The site considered here, on a YlxR family protein from Aeromicrobium, posed a mixed chemical problem. Its helices and loops placed valine and leucine side chains among aspartates and a glutamate, so a binder had to cover hydrophobic surface while accommodating charged groups that are costly to take out of water. The binder was a nanobody of 122 residues. All structures and binding effects described here were predicted by computation, and none was measured.

Target sequence: MAQPLRQTGRLGEVVRTCIGCRQRSDKADLVRVVAVQGSTATVVTPDPHGTLPGRGAHLHPTVRCLDLATRRKAFGRALRVEGPLDLDAVAGAVTDREPQHDHEERNSAP

Starting nanobody: QWQLVESGGGLVQAGGSLRLSCTASGFTISILPSGWYRQTAGNEREWVAAITRKGSTIYADSVKGRFTISRDNAKNTVYLQMNSLKPEDTAVYYCAAGFNFNRIRSGDALYWGQGTPVTVSS

Computed backbone of the complex, before any changes:
């Protein structure tokens, strides 16, 4: 009996779980973030090249998944940090990558 | 299934005040920077005011000291209080969310309202 659904990593595919929607996805479709200690808050820092040290978490770069992760307090839990989080950098990364997939549904700006 | 809905526009005499509201549905307004733009006929859209995710505010020079942006997270709403209005404030005002502050003047935001007209008569 073949092993369904467990073909990860063998052929170069790397999967991770999005901390927002909790779905497994190819790592290439996710943004890695790491915690970087700032002066007043821990900065959730995008790591698009995977080069920053420390524990990482992965997120679909969509407003939906950012909203889910924020409302569920998933960043602190996944990165194992306490205290206030600065999400400005990850929100910027999502804004830059959120596709305008459906021009008909895009709320037009004049 | 997102939406930004503006309200509060109308006709007001110079020196008067108006309060614009922008209520978001389908997402939490505070997870993105948000703000207000305005546009007159035949002109490019002009940035007016913005509020960061953390609640810090910034303003275009033309409105500084007269306009105040604020946010009520419980109501998922961003406000623009416009005082000491002048005829040159006449425009259609648009709520926007999901822009990068490095490109605030480009007007390339993820979400836009449909606009609320403001007319300031002399």
């Amino acid at each position: 009996m073949a092993q369904p659904l467990r073909q990860t990593g063998r052929l170069g595919e790397v999967v991770r779980t999005c901390i927002g929607c909790r779905q497994r996805s190819d790592k290439a479709d996710l943004v890695r973030v790491v915690a970087v200690q700032g002066s007043t808050a821990t900065v959730v820092t995008p790591d698009p090249h995977g080069t920053l040290p420390g524990r990482g978490a992965h997120l679909h770069p969509t407003v939906r998944c950012l909203d889910l992760a924020t409302r569920r307090k998933a960043f602190g839990r996944a990165l194992r940090v306490e205290g206030p989080l600065d999400l400005d950098a990850v929100a910027g990364a999502v804004t830059d990558r959120e596709p305008q997939h459906d021009h008909e549904e895009r709320n037009s700006a004049p | 299934q997102w939406q930004l809905v503006e309200s509060g526009g109308g006709l007001v005499q110079a020196g008067g005040s108006l309060r614009l509201s922008c209520t978001a549905s389908g997402f939490t307004i505070s997870i993105l920077p948000s703000g207000w733009y305005r546009q007159t006929a035949g002109n490019e859209r002009e940035w007016v005011a913005a509020i960061t995710r953390k609640g810090s505010t910034i303003y275009a020079d033309s409105v500084k000291g007269r306009f105040t942006i604020s946010r009520d997270n419980a109501k998922n709403t961003v406000y623009l209080q416009m005082n000491s209005l002048k005829p040159e404030d006449t425009a259609v005002y648009y709520c926007a969310a999901g822009f990068n502050f490095n490109r605030i003047r480009s007007g390339d935001a993820l979400y836009w309202g449909q606009g609320t007209p403001v007319t300031v008569s002399s």

Residues are numbered sequentially along each chain, without an antibody numbering scheme. In the starting model, the nanobody's CDR1 loop lay against the target's Val63, Leu66 and Asp67, CDR2 met Asp86 through Asp88, and CDR3 reached Val63 and the stretch from Thr95 to Arg106. Each variant was built on the best design so far, and every change was in the nanobody.

## Variant 1: Lys54Asp

Lys54 in CDR2 formed salt bridges with the target's Asp86 and Asp88. The Lys54Asp form was predicted to perform worse against the target than the starting design. No reliable binding arrangement emerged, but the new carboxylate probably faced repulsion where lysine had supplied attraction.

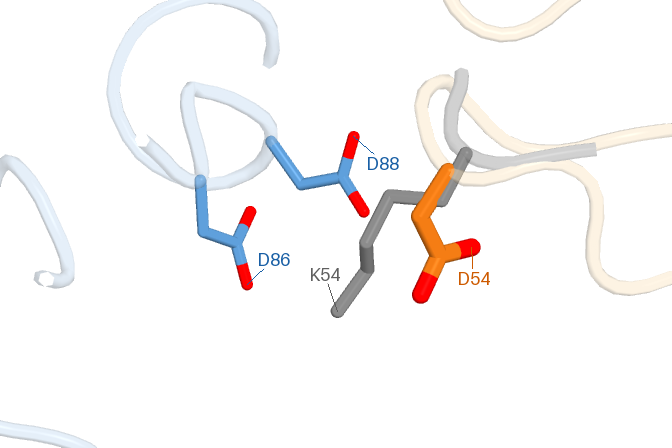
Lys54Asp beside target Asp86 and Asp88, with the old side chain gray, the new one orange and target residues blue. In every panel, a dashed line is a polar contact in that particular model; the text counts only contacts that most of the models share.

## Variant 2: Arg53Lys

The neighboring Arg53 rested on the target's Leu87 and formed a salt bridge with Asp88. Swapping in lysine was expected to leave the nanobody a far weaker binder. The variant could not be placed with confidence. Since lysine is also positive, charge alone seemed insufficient here.

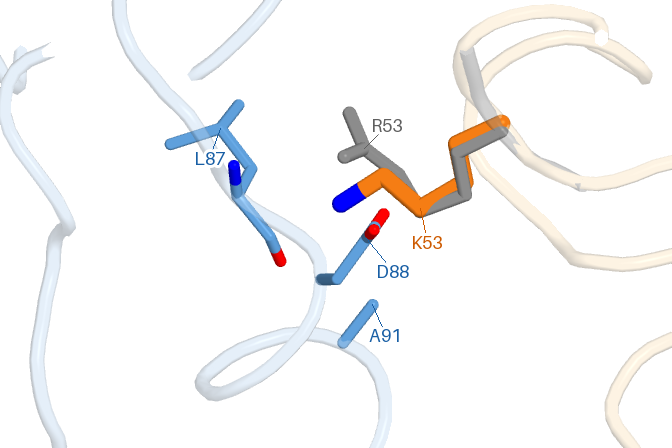
Arg53Lys, overlaid on the earlier design's pose, with target Leu87, Asp88 and Ala91.

## Variant 3: Arg53Asn

Arg53Asn put a short, neutral amide at the same contact with target Leu87 and Asp88. Predicted affinity roughly held, and the starting design was retained. The nanobody shifted, with Asn53 still against Leu87 and its backbone hydrogen bonding to Asp88. That bond may have compensated for the missing salt bridge.

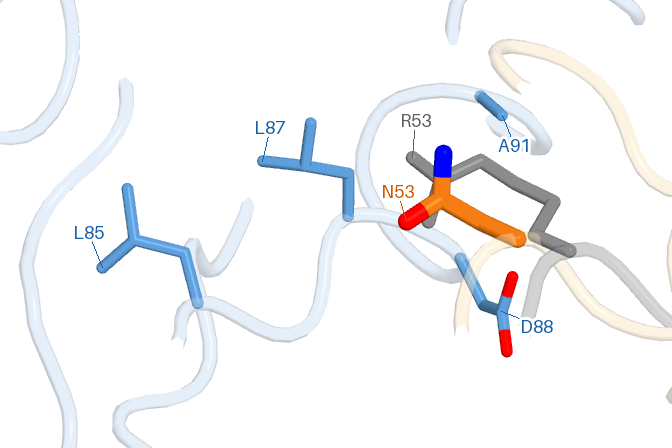
Arg53Asn with target Leu85, Leu87, Asp88 and Ala91.

## Variant 4: Leu110Gly

Leu110 in CDR3 lay against the target's Thr95 and Glu98. The Leu110Gly variant was modelled as binding far less tightly than the starting design, and its placement was uncertain. Removing the side chain probably sacrificed that packing and made the loop more flexible.

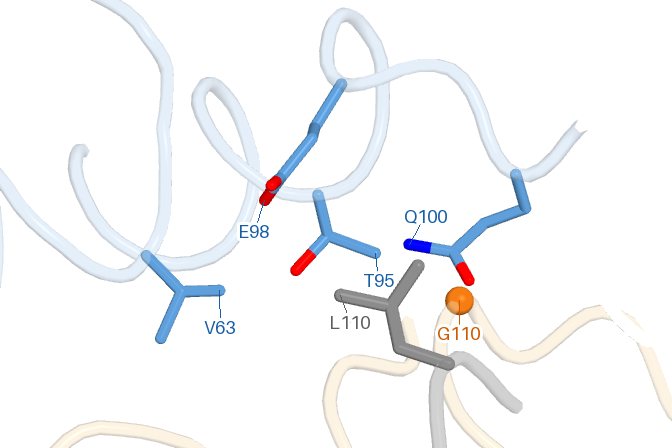
Leu110Gly with target Val63, Thr95, Glu98 and Gln100.

## Variant 5: Phe101Ser

Phe101Ser replaced a CDR3 aromatic residue that had no persistent contact with the target. Calculations indicated that the change favored complex formation, and this variant became the best design so far. Serine made no lasting contact either, so direct interactions did not explain the gain. A small polar residue may have suited the loop's shape better.

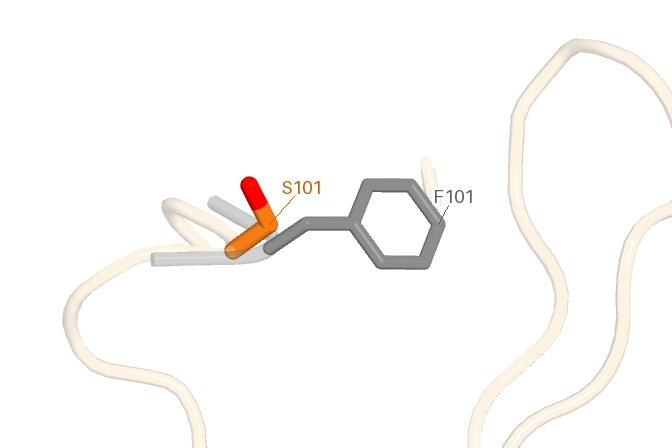
Phe101Ser, with no target residue near enough to be drawn.

## Variant 6: Thr28Tyr

Thr28 in CDR1 hydrogen bonded to the target's Asp67 through both its backbone and its side chain. In the predictions, the Thr28Tyr form performed far worse than the best design so far, with no dependable binding geometry. Threonine holds its hydroxyl near the backbone, where both groups can meet one carboxylate. Tyrosine probably carried its hydroxyl too far away.

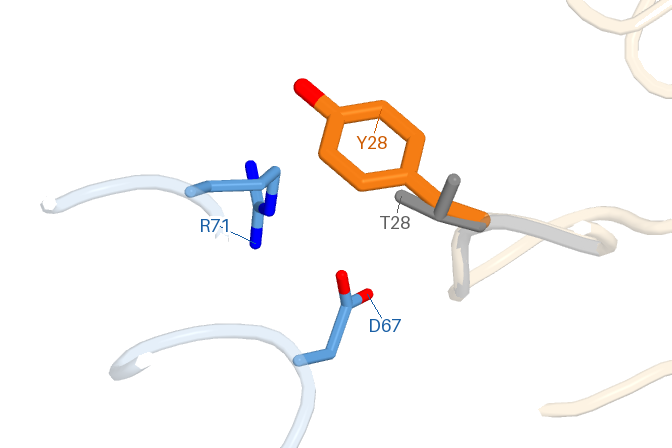
Thr28Tyr, overlaid on the earlier design's pose, with target Asp67 and Arg71.

## Variant 7: Ala109His

Ala109 in CDR3 had no regular partner on the target. Swapping in histidine was predicted to make the nanobody a much weaker binder. The complex was poorly defined, and contacts offered no explanation. One possibility is that the larger ring disturbed the loop next to the nanobody's Leu110.

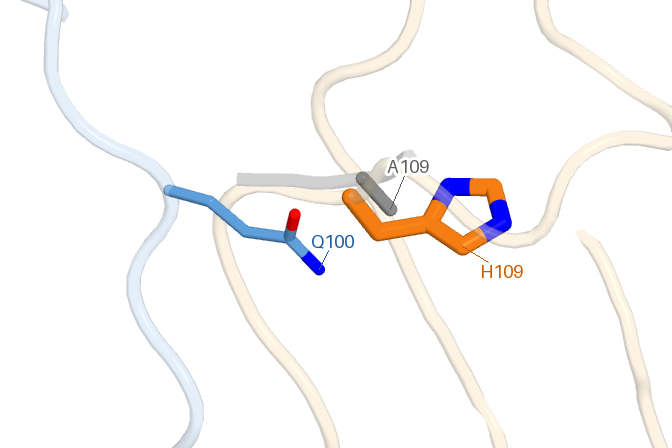
Ala109His with target Gln100.

## Variant 8: Phe27Arg

In the best design so far, Phe27 of CDR1 only grazed the target's Val63 and Asp67. As a result of Phe27Arg, computed affinity fell sharply. No trustworthy arrangement was found, despite the nearby acid. The phenyl ring may have supported the shape of CDR1 in a way that a flexible, charged chain could not.

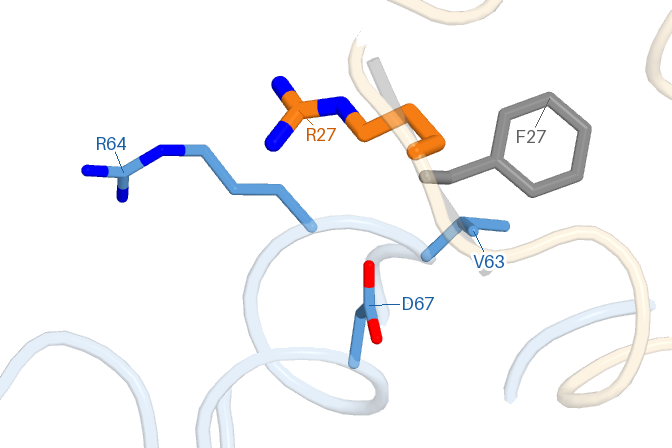
Phe27Arg, overlaid on the earlier design's pose, with target Val63, Arg64 and Asp67.

## Variant 9: Gly98Asn

The nanobody's Gly98, in CDR3, made only faint contact with target Thr95. The Gly98Asn variant was predicted to bind far less tightly than the best design so far, and its contacts could not be assigned reliably. Glycine fits tight spaces and unusual backbone angles, either of which might have mattered here.

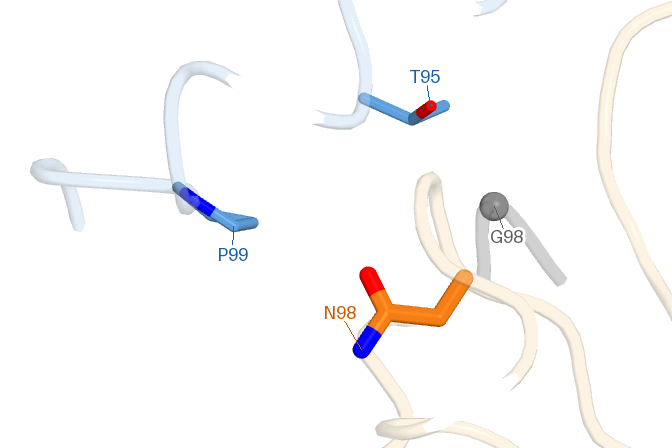
Gly98Asn with target Thr95 and Pro99.

## Variant 10: Phe99Leu, Asn100Arg and Asp108Gly

This variant combined Phe99Leu, Asn100Arg and Asp108Gly in CDR3. Phe99 had brushed target Thr95, and Asn100 had lightly touched Thr95 and Asp96. Asp108, paired with target Arg106 in the starting model, no longer had a steady partner. Calculations indicated that the combination favored complex formation, and it became the best design so far.

The nanobody shifted, and Arg100 lay against Thr95 while hydrogen bonding to the target backbone at Thr95 and Glu98. Leu99 and Gly108 made no persistent contacts. Arginine's long reach and hydrogen bond donors suit backbone carbonyls, which offered a plausible explanation, but the gain could not be assigned to any single change.

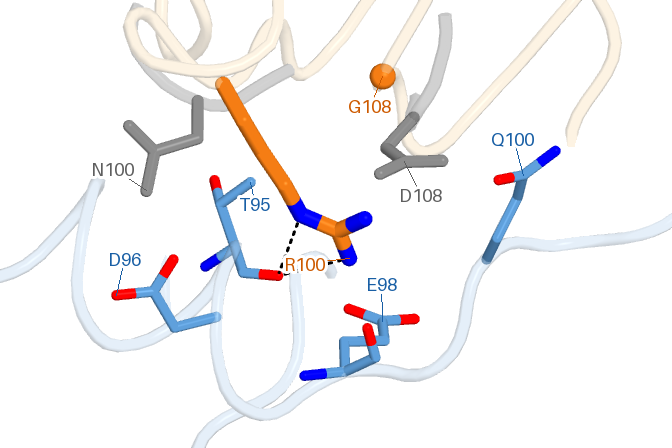
Asn100Arg and Asp108Gly with target Thr95, Asp96, Glu98 and Gln100.

## Variant 11: Leu110Phe

Leu110 still rested on target Thr95 and Glu98, and now shared a backbone hydrogen bond with target His101. The Leu110Phe form was computed to perform far worse than the best design so far. Phenylalanine kept the packing partners, but the nanobody moved, losing the His101 bond and the bond from its Arg100 to Glu98. The larger ring probably fitted only at the expense of neighboring interactions.

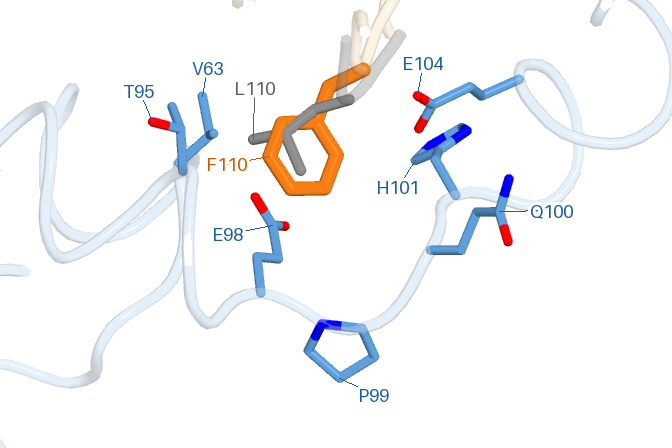
Leu110Phe with nearby target residues, including Thr95, Glu98 and His101.

## Variant 12: Arg53Lys

Arg53Lys was tested again with the altered CDR3 in place, where Arg53 still engaged target Leu87 and Asp88. Swapping in lysine was expected to leave a far weaker binder. Lys53 lay against Leu87 and Ala91 but made no salt bridge. The nanobody's Lys54 also traded its Asp88 salt bridge for a hydrogen bond from its backbone, while Ile31 gained contact with target Val63. The added contacts apparently could not repay the lost charge pairing.

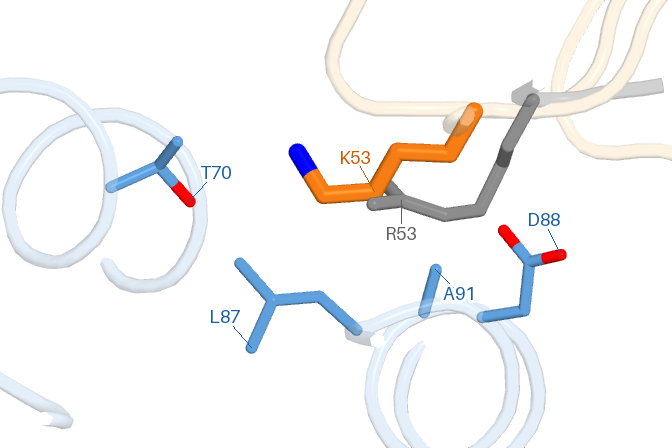
Arg53Lys with target Thr70, Leu87, Asp88 and Ala91.

## Variant 13: Phe27His, Ile31Trp and Lys54Tyr

In CDR1, Phe27 skimmed target Val63 and Asp67, while Ile31 sat against Leu66, Asp67 and Thr70. In CDR2, Lys54 paired with target Asp86 and Asp88. As a result of Phe27His, Ile31Trp and Lys54Tyr together, predicted affinity decreased greatly. No convincing complex emerged. Tryptophan may have crowded the helix, and tyrosine removed a complementary charge, but the effects could not be separated.

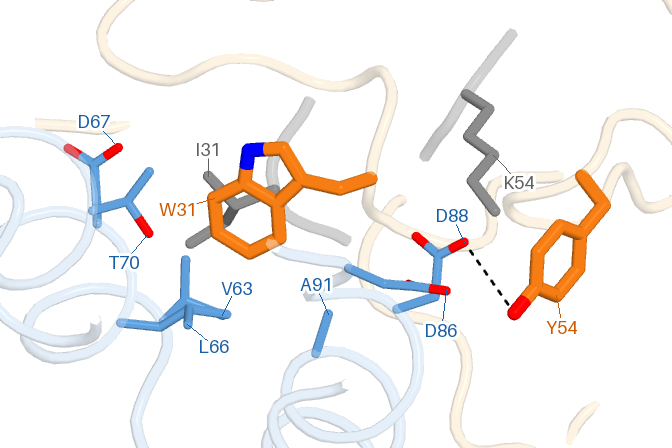
Ile31Trp and Lys54Tyr with target residues including Leu66, Asp67, Asp86 and Asp88.

## Variant 14: Arg53His

Arg53His placed an imidazole ring where arginine had met target Leu87 and Asp88. This variant was modelled as binding much less tightly than the best design so far. Histidine retained the Leu87 contact but formed no bond to Asp88. Taken with the lysine and asparagine results, this suggested that position 53 needed a polar link to Asp88, whether a salt bridge or a hydrogen bond.

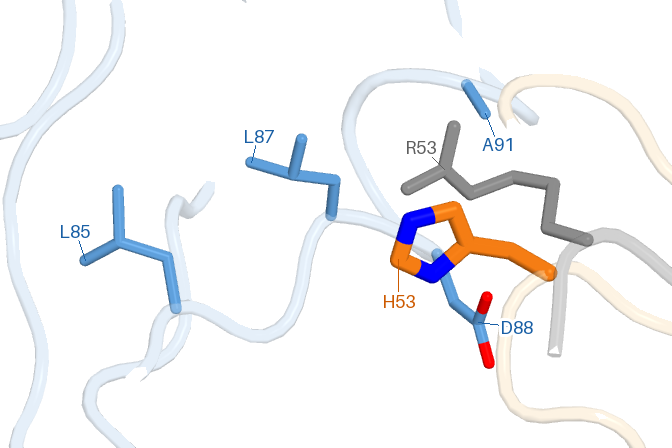
Arg53His with target Leu85, Leu87, Asp88 and Ala91.

## Variant 15: Gly98Ile, Arg100Tyr and Leu110Trp

Gly98Ile, Arg100Tyr and Leu110Trp all fell in CDR3. Gly98 had just reached target Thr95, Arg100 had bonded to the backbone of Thr95 and Glu98, and Leu110 had contacted Thr95, Glu98 and His101. Calculations indicated that the combination strongly disfavored complex formation. Its binding geometry was unresolved. Added bulk and the loss of arginine's hydrogen bonds were both plausible causes, though neither was isolated.

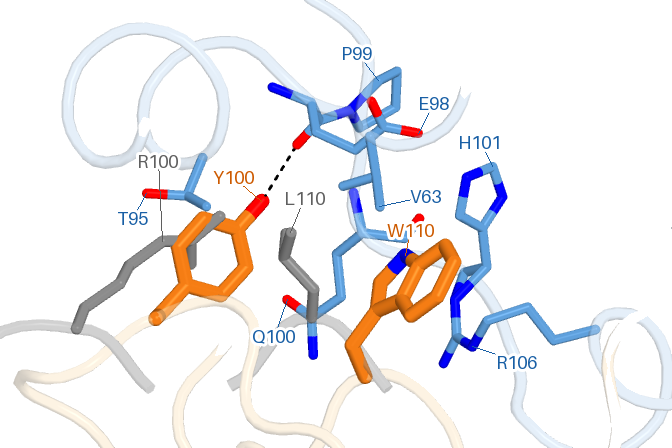
Leu110Trp and Arg100Tyr with target residues including Thr95, Glu98 and His101.

## Variant 16: Leu99Phe

Leu99Phe restored the original CDR3 residue where leucine had made no lasting target contact. This form was predicted to perform better than the best design so far, and it was kept. Phe99 touched target Thr95 only lightly, but Arg100 gained a hydrogen bond to the backbone of target Asp96, and the backbone of the nanobody's Ser101 also bonded to Asp96. The ring probably helped position its neighbors, implying that variant 10 had improved despite Phe99Leu.

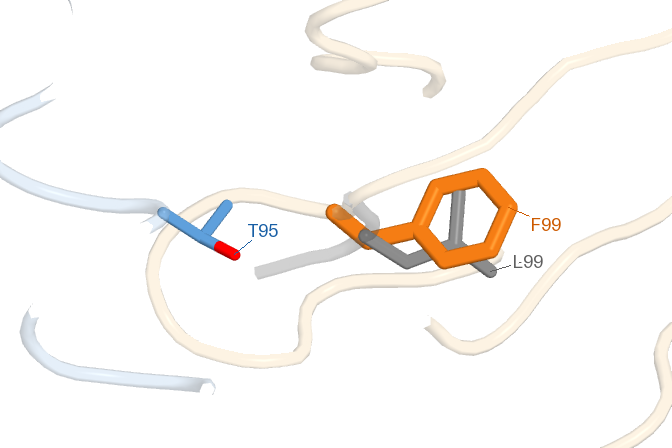
Leu99Phe with target Thr95.

## The resulting design

Variant 16 was the best overall, with far better predicted binding than the starting nanobody. It differed from the start by Asn100Arg, Phe101Ser and Asp108Gly. Its interface was modelled with confidence and included framework contacts, with Trp2 against target His101 and Tyr94 against target Pro110.

Final nanobody: QWQLVESGGGLVQAGGSLRLSCTASGFTISILPSGWYRQTAGNEREWVAAITRKGSTIYADSVKGRFTISRDNAKNTVYLQMNSLKPEDTAVYYCAAGFRSNRIRSGGALYWGQGTPVTVSS

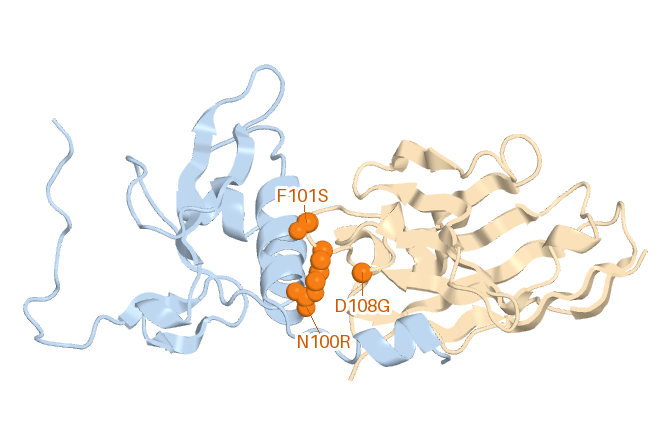
The final complex, with the target pale blue, the nanobody pale orange and side chains that differ from the start as orange spheres.

The predictions favored a binder that engaged this target with all three CDRs. At the helix bearing target Val63 and Asp67, they favored a short hydroxyl side chain at binder position 28, with hydrophobic packing from Phe27, Ile31, Leu32 and Tyr111. At the acidic patch of Asp86 and Asp88, they favored lysine at 54 and a residue at 53 able to touch Leu87 while bonding to Asp88. Arginine served there, as did asparagine in the starting background.

Along target Thr95 to Glu98, the preferred CDR3 offered arginine at 100 for hydrogen bonds to the backbone and leucine at 110 for packing, supported by phenylalanine at 99 and serine at 101. The predictions argued against a negative charge at 54, lysine or histidine at 53, arginine at 27, tyrosine at 28, and either removing or enlarging the side chain at 110. They also favored keeping the binder's Gly98 and Ala109 small, even though these residues had little direct contact with the target.